# Mutating a minibinder against a DUF4160 protein

A phenylalanine on a strand of the target, a bacterial DUF4160 domain-containing protein, offers both its backbone and its ring to a 90-residue minibinder. The binder lays its second strand alongside and rests helices nearby.

Target: MSAPFTIRIVWRGIAIRVDYHARRWNGPCDHVEITSDNRVPLPVTETGYRSHFLPAGVVTPDTLEAQVTAWLDEEAAKTEWQHYQEASRQMTLF

Starting binder: GDDEPLSKKAKKEVKGLGRMEPVIPNGRLIYAFSIDASPEEIMSMPKAAKEFMKFMKYWAKKDHKKAMRAANRLLKKVLRLRKKLAAANQ

Modelled complex:
Amino acid sequence: MSAPFTIRIVWRGIAIRVDYHARRWNGPCDHVEITSDNRVPLPVTETGYRSHFLPAGVVTPDTLEAQVTAWLDEEAAKTEWQHYQEASRQMTLF
Amino acid sequence: GDDEPLSKKAKKEVKGLGRMEPVIPNGRLIYAFSIDASPEEIMSMPKAAKEFMKFMKYWAKKDHKKAMRAANRLLKKVLRLRKKLAAANQ
């Protein structure tokens, strides 16, 4: 049974393990698991773990780090946007 | 976090568990499904495992509407079962 392809990345100071399973269970999806060290929260998960299922072939070992980084950046931008909107409301209350 | 007082808990639960959404920034639409539960946890819960198997079946057939409905049922089953376990441990 083949082992998953595993990388480690550091995203904004957070160490993360990424496990990639090409066509997990010989099914129609690739499976990417994201686990932060010490289960520190990430923009995509409050518990530090996330399963991500994608159509087969969308992700490869060569693109894995870049794609995971892009997913994290995209979600963080949404969170940062929400914080900006909240700060703007507080300014109008003065 | 984003604070709407009446929907804060509901938004947090949905966002924390999972969703089906587009993920590609280059204009080509690709759907992904993410969930804050491992396949091992899902398969340990028979009712959730059944919905997950339906999701995989419909995804393989490229029936995205049925796959989305199965994914939504899977999310609801996992959330309900986790709440039952939390209540039973009190």
């Amino acid at each position: 049974m083949s082992a998953p392809f595993t990388i480690r990345i550091v995203w904004r100071g957070i160490a993360i393990r990424v496990d990639y399973h090409a066509r997990r269970w010989n099914g129609p999806c690739d499976h990417v698991e994201i686990t932060s060290d010490n289960r520190v929260p990430l923009p995509v998960t409050e518990t530090g773990y996330r399963s991500h299922f994608l159509p087969a072939g969308v992700v490869t070992p060569d693109t894995l780090e870049a794609q995971v980084t892009a997913w994290l950046d995209e979600e963080a931008a949404k969170t940062e946007w929400q914080h900006y909107q909240e700060a703007s409301r507080q300014m109008t209350l003065f | 976090g984003d604070d709407e007082p009446l929907s804060k808990k509901a938004k947090k639960e949905v966002k924390g568990l999972g969703r089906m959404e587009p993920v590609i920034p280059n204009g080509r639409l690709i759907y992904a499904f993410s969930i804050d539960a491992s396949p091992e946890e899902i398969m340990s819960m028979p009712k959730a495992a059944k919905e997950f198997m339906k999701f995989m079946k419909y995804w393989a057939k490229k029936d995205h509407k049925k796959a989305m409905r199965a994914a939504n049922r899977l999310l609801k089953k996992v959330l309900r079962l986790r709440k039952k376990l939390a209540a039973a441990n009190q």

Every structure here, and every verdict on binding, is computed rather than measured. Each design is built from and compared with the reference, the best design so far. Mutations are always in the binder.

## Methionine 56 to serine

Problem: Met56, in helix 3, rests on target Pro28 and Cys29. Does serine loosen the binder's hold?

Solution: No, the predicted hold is about the same. Ser56 reaches only Pro28, but new contacts elsewhere, including binder Ile35 against target Phe53, may compensate.

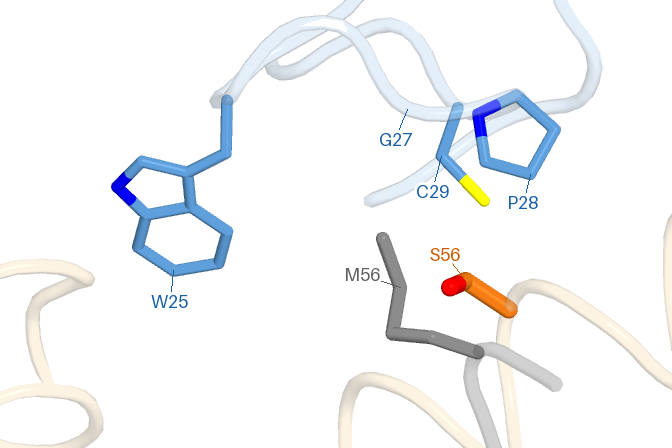
Methionine 56 (gray) to serine (orange), with target Trp25, Pro28 and Cys29 in blue. Throughout, dashed lines are the polar contacts of just the one model drawn; the text counts only contacts that most of the models share.

## Isoleucine 35 to aspartate

Problem: Ile35, in strand 2, hydrogen-bonds backbone to backbone with target Ser51. How should the aspartate design rank?

Solution: Far below the reference, with no reliable binding arrangement predicted. Burying a charge beside the paired strands is probably costly.

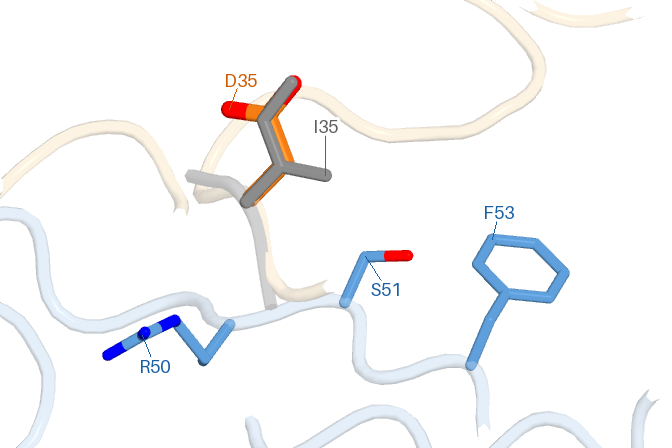
Isoleucine 35 to aspartate, near target Arg50, Ser51 and Phe53.

## Arginine 19 to aspartate, phenylalanine 33 to arginine

Problem: Arg19, in strand 1, forms a salt bridge with target Glu75, near the target's positive Arg50 and Lys78. Phe33, in strand 2, meets target Phe53 through backbone and ring. What do these mutations do?

Solution: They greatly impair predicted binding, leaving no dependable complex. Losing the ring may matter, but neither mutation is tested alone.

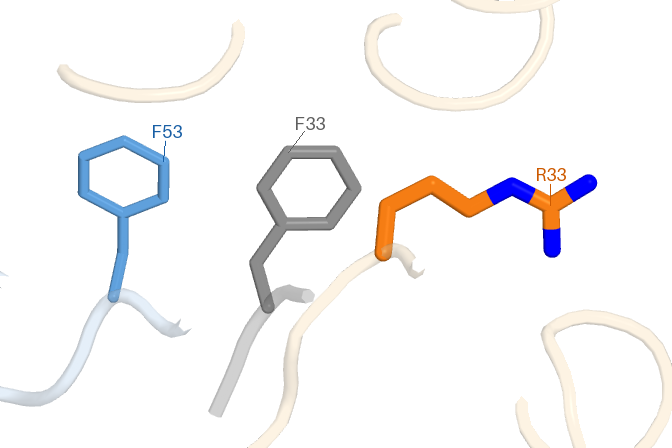
Phenylalanine 33 to arginine, overlaid on the reference pose beside target Phe53.

## Aspartate 36 to phenylalanine

Problem: Asp36, in the loop after strand 2, hydrogen-bonds to target Thr47. What is the effect of phenylalanine?

Solution: Very unfavourable: predicted binding suffers, and the binder's placement becomes uncertain. A bulky nonpolar ring probably fits poorly among these polar neighbours.

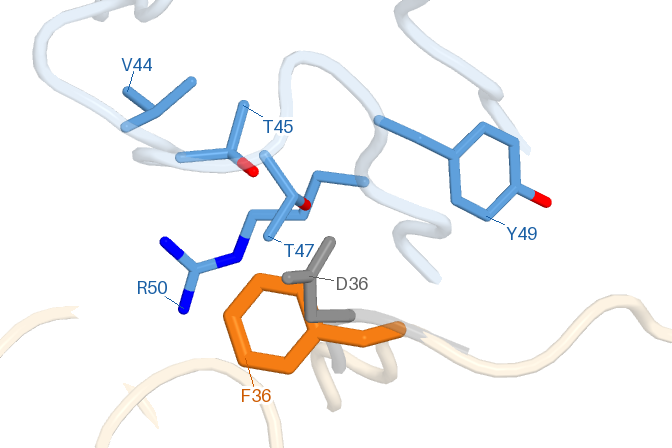
Aspartate 36 to phenylalanine, near target Thr45, Thr47 and Arg50.

## Aspartate 3 to leucine

Problem: Asp3, in the opening loop, makes no lasting target contact. Does leucine weaken the hold?

Solution: Yes, the predicted hold is reduced. Leu3 also stays clear; binder Met43 gains target Trp25, while binder Trp59 loses target Pro28. These shifts do not clearly explain the decline.

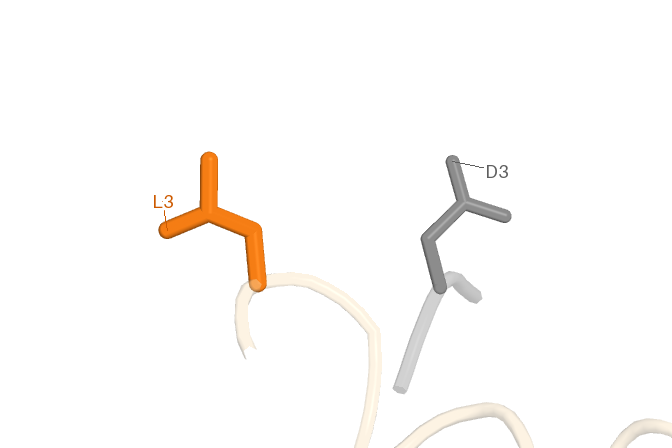
Aspartate 3 to leucine, with no target residue nearby.

## Aspartate 3 to histidine

Problem: Where does histidine at this same noncontacting position rank?

Solution: About level with the reference in predicted binding. His3 stays off the target, while binder Pro39 and Met43 gain target Arg24 and Trp25, respectively. A negative charge here seems dispensable.

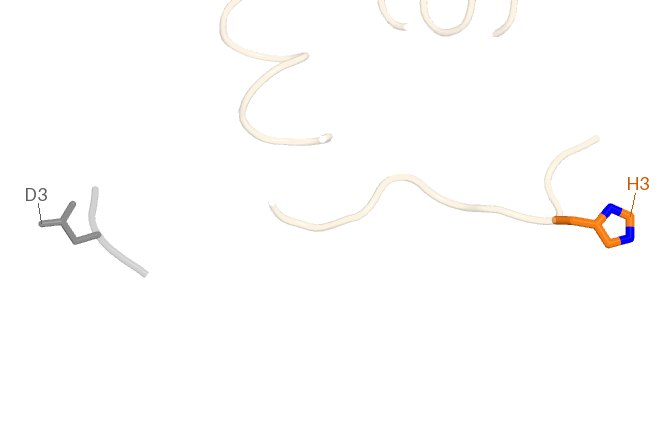
Aspartate 3 to histidine, away from the target.

## Isoleucine 30 to tryptophan

Problem: Ile30, in strand 2, lies against target Pro55 and Val58. What does tryptophan do to binding?

Solution: It leaves predicted binding essentially unchanged. Trp30 touches only Pro55, so its extra bulk apparently adds little.

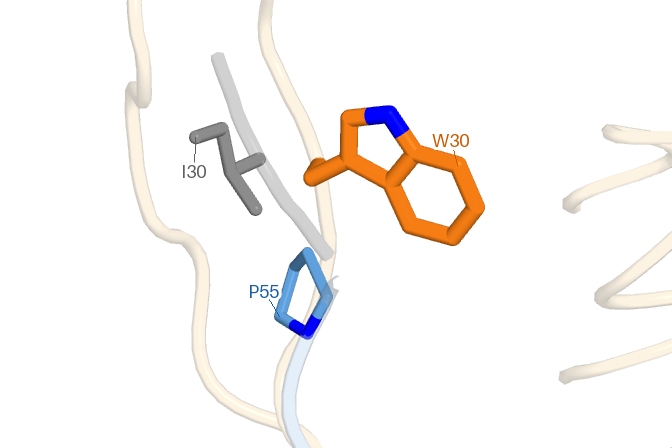
Isoleucine 30 to tryptophan, beside target Pro55.

## Tryptophan 59 to methionine

Problem: Trp59, in helix 3, covers target Pro28, Cys29 and Pro55. How would you characterise methionine's effect?

Solution: Favourable: predicted binding improves, and this design becomes the reference. Met59 keeps those partners, and binder Phe55 now reaches target Phe53. A slimmer, flexible side chain may let the helix settle better.

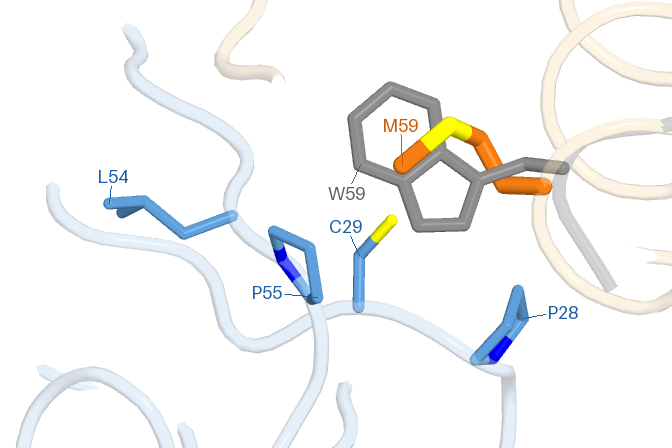
Tryptophan 59 to methionine, against target Pro28, Cys29 and Pro55.

## Glycine 18 to glutamate, isoleucine 35 to glutamine

Problem: Gly18, in strand 1, grazes target Arg50; Ile35 pairs with target Ser51. Do these mutations reduce the hold?

Solution: Yes, the modelled hold weakens. Gln35 keeps the backbone bond, Glu18 finds no stable partner, and target Arg50 trades a hydrogen bond with binder Leu17 for one with binder Ser34. Either mutation could be responsible.

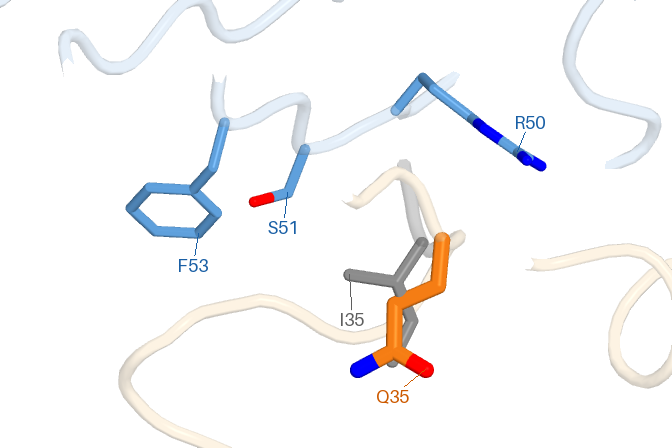
Isoleucine 35 to glutamine, near target Arg50, Ser51 and Phe53.

## Phenylalanine 33 to aspartate

Problem: Phe33 both pairs with and leans against target Phe53. How should aspartate rank?

Solution: Far below the reference in predicted binding. The backbone bond survives, but the packing disappears, as does binder Leu17's bond to target Arg50. Strand pairing alone seems insufficient.

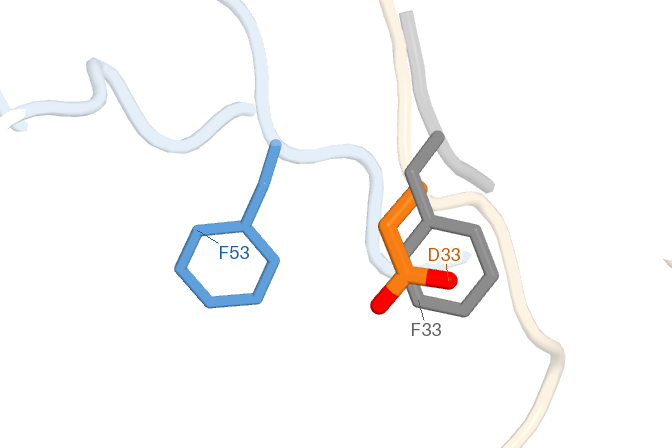
Phenylalanine 33 to aspartate, beside target Phe53.

## Glycine 16 to lysine, proline 25 to alanine

Problem: Gly16, in helix 1, brushes target Arg50; Pro25, in strand 1, skims target Val58 and Gln67. What do these mutations do?

Solution: They enhance predicted binding, and both enter the reference. Lys16 lies against target Glu46 and forms a salt bridge, Ala25 still skims Val58, and binder Leu17 loses its bond to Arg50. The charge pair plausibly helps, but its contribution is not isolated.

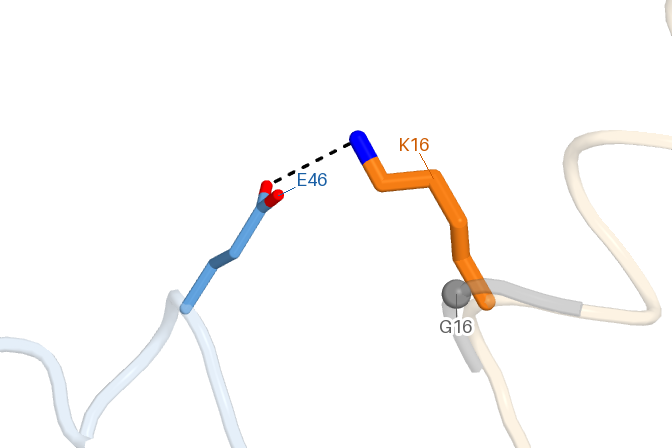
Glycine 16 to lysine, beside target Glu46.

## Isoleucine 30 to glutamate

Problem: Ile30 still contacts target Pro55 and Val58. What is glutamate's effect?

Solution: Favourable: computed binding improves, giving a new reference. Glu30 keeps only Pro55, which gains binder Val23 and loses binder Met59. The position may be exposed enough to accept a charge, though the contacts leave the gain unexplained.

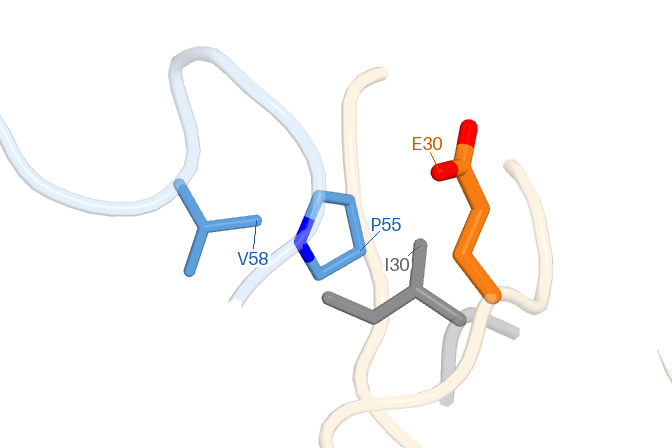
Isoleucine 30 to glutamate, near target Pro55 and Val58.

## Phenylalanine 33 to valine, isoleucine 35 to valine

Problem: Phe33 and Ile35 pair with the backbones of target Phe53 and Ser51. Do valines loosen the hold?

Solution: Yes, the predicted hold drops sharply. Both backbone bonds persist, and binder Phe55 gains target Cys29. Valine suits strands but may be too small at one or both positions.

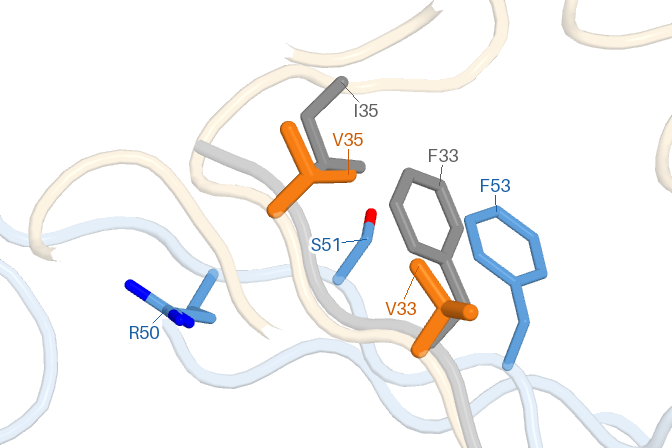
Phenylalanine 33 and isoleucine 35 to valine, near target Ser51 and Phe53.

## Lysine 61 to glutamate, lysine 77 to arginine

Problem: Lys61, in helix 3, and Lys77, in helix 4, lack persistent target contacts. Where does this design rank?

Solution: Roughly level in predicted binding, so the reference stays. Neither new residue engages the target, which probably explains the tolerance.

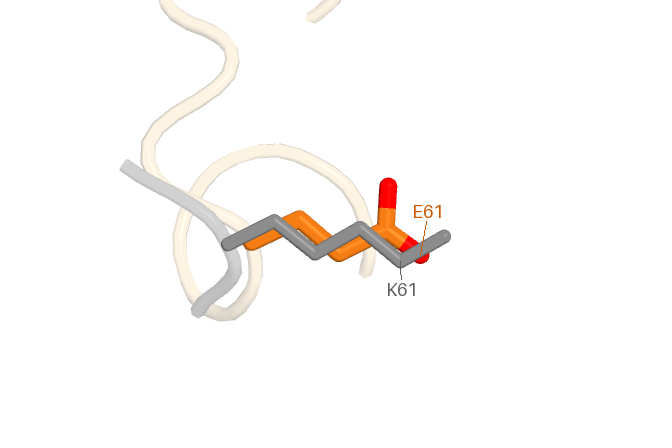
Lysine 61 to glutamate, with no target residue nearby.

## Lysine 11 to glutamate

Problem: Lys11, in helix 1, sits outside the interface. What does reversing its charge do?

Solution: It leaves expected binding much the same. Glu11 also lacks a target partner and is presumably too distant to matter.

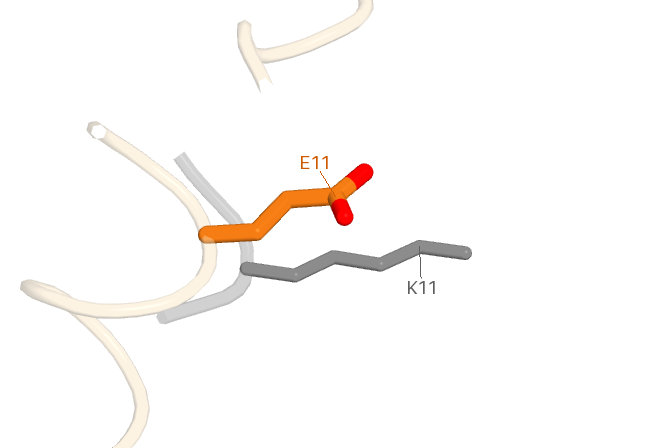
Lysine 11 to glutamate, away from the target.

## Alanine 32 to isoleucine

Problem: Ala32, in strand 2, touches target Leu54. How would you characterise isoleucine's effect?

Solution: Neutral: predicted binding is about the same. Ile32 retains Leu54, while binder Val23 loses target Pro55. There appears to be room for bulk, but no net reward.

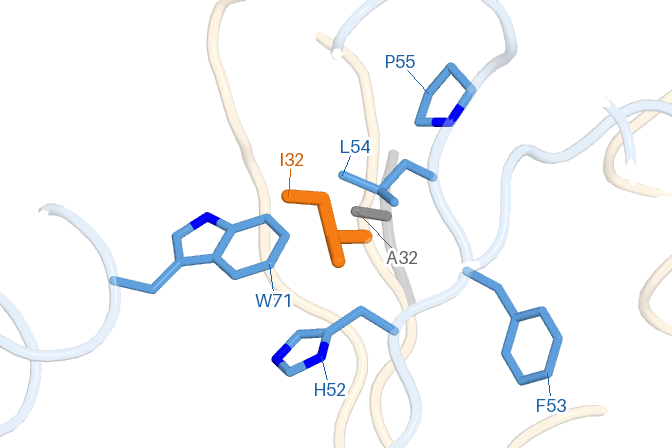
Alanine 32 to isoleucine, near target His52, Leu54 and Trp71.

## Aspartate 36 to histidine, phenylalanine 52 to tyrosine

Problem: Asp36 now hydrogen-bonds to target Thr45 and forms a salt bridge with target Arg50. Phe52, in helix 3, rests on target Trp25 and Phe53. Do these mutations weaken the hold?

Solution: Yes, the predicted hold is greatly reduced. His36 touches Thr45 and Arg50 and bonds to target Val44's backbone, but lacks the salt bridge. Tyr52 keeps its partners, while binder Met56 loses Trp25. The missing charge is a likely cause, though tyrosine may contribute.

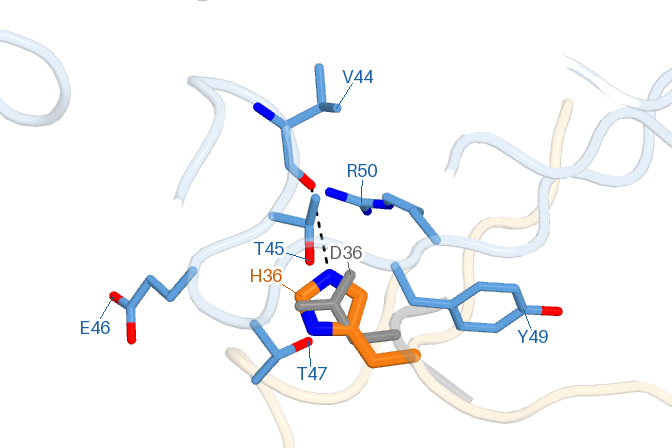
Aspartate 36 to histidine, near target Val44, Thr45 and Arg50.

## Isoleucine 35 to histidine, alanine 60 to valine

Problem: Ile35 pairs with target Ser51; Ala60, in helix 3, touches target Pro28. How should this design rank?

Solution: Far below the reference in computed binding. Val60 keeps Pro28, and His35 adds a hydrogen bond to Ser51 and packing against it and target Phe53. However, binder Ser34 loses packing with target Arg50, and binder Asp36 loses target Thr45. Histidine may displace its neighbours, although valine could share the blame.

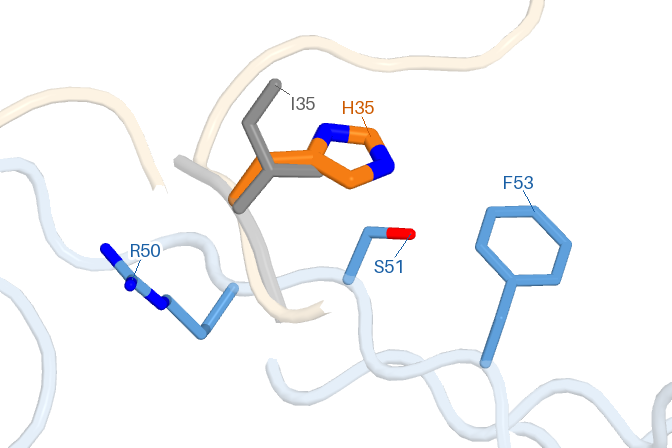
Isoleucine 35 to histidine, near target Arg50, Ser51 and Phe53.

## Isoleucine 35 to tyrosine, proline 39 to serine

Problem: Ile35 pairs with target Ser51; Pro39, in helix 2, nestles against target Trp25 and His31. What do these mutations do?

Solution: They severely impair predicted binding. Tyr35 adds packing with target Ser51 and Phe53, but Ser39 loses His31, binder Ala37 loses its bond to Ser51, and binder Met56 leaves Trp25. Crowding by tyrosine, loss of proline's rigidity, or both may be responsible.

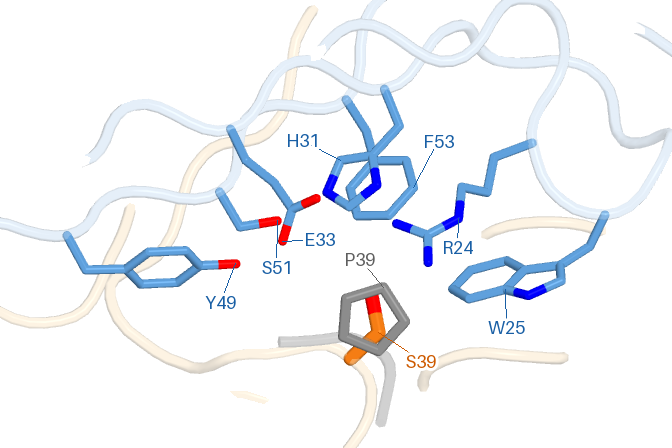
Proline 39 to serine, near target Arg24, Trp25 and His31.

## What this target wants

The best design carries tryptophan 59 to methionine, glycine 16 to lysine, proline 25 to alanine and isoleucine 30 to glutamate. It is predicted to bind far better than the start, with a confidently modelled interface.

Final binder: GDDEPLSKKAKKEVKKLGRMEPVIANGRLEYAFSIDASPEEIMSMPKAAKEFMKFMKYMAKKDHKKAMRAANRLLKKVLRLRKKLAAANQ

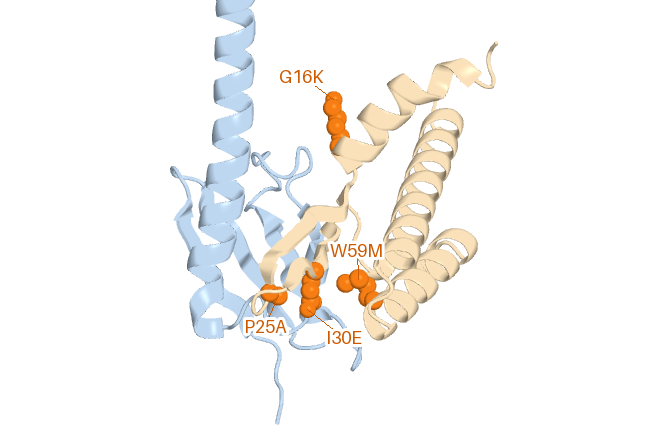
The final complex, with the target pale blue, the binder pale orange and mutated side chains as orange spheres.

The predictions favour a binder strand paired with target Ser51 and Phe53, carrying phenylalanine at 33 and isoleucine at 35, followed by aspartate at 36 facing target Thr45 and Arg50. Nonpolar binder residues, including Pro39, Phe52 and Met59, cover the target's patch around Trp25, Pro28 and Phe53, with methionine preferred to tryptophan at 59.

At the binder's margins, they favour glutamate at 30 and lysine at 16 together with alanine at 25, although the lysine's salt bridge is not among the final contacts. Positions 11, 32, 56, 61 and 77 tolerate the mutations tried. The predictions argue against leucine at 3 and, above all, against replacing residues 33, 35 or 36, even when backbone bonds survive or new contacts appear.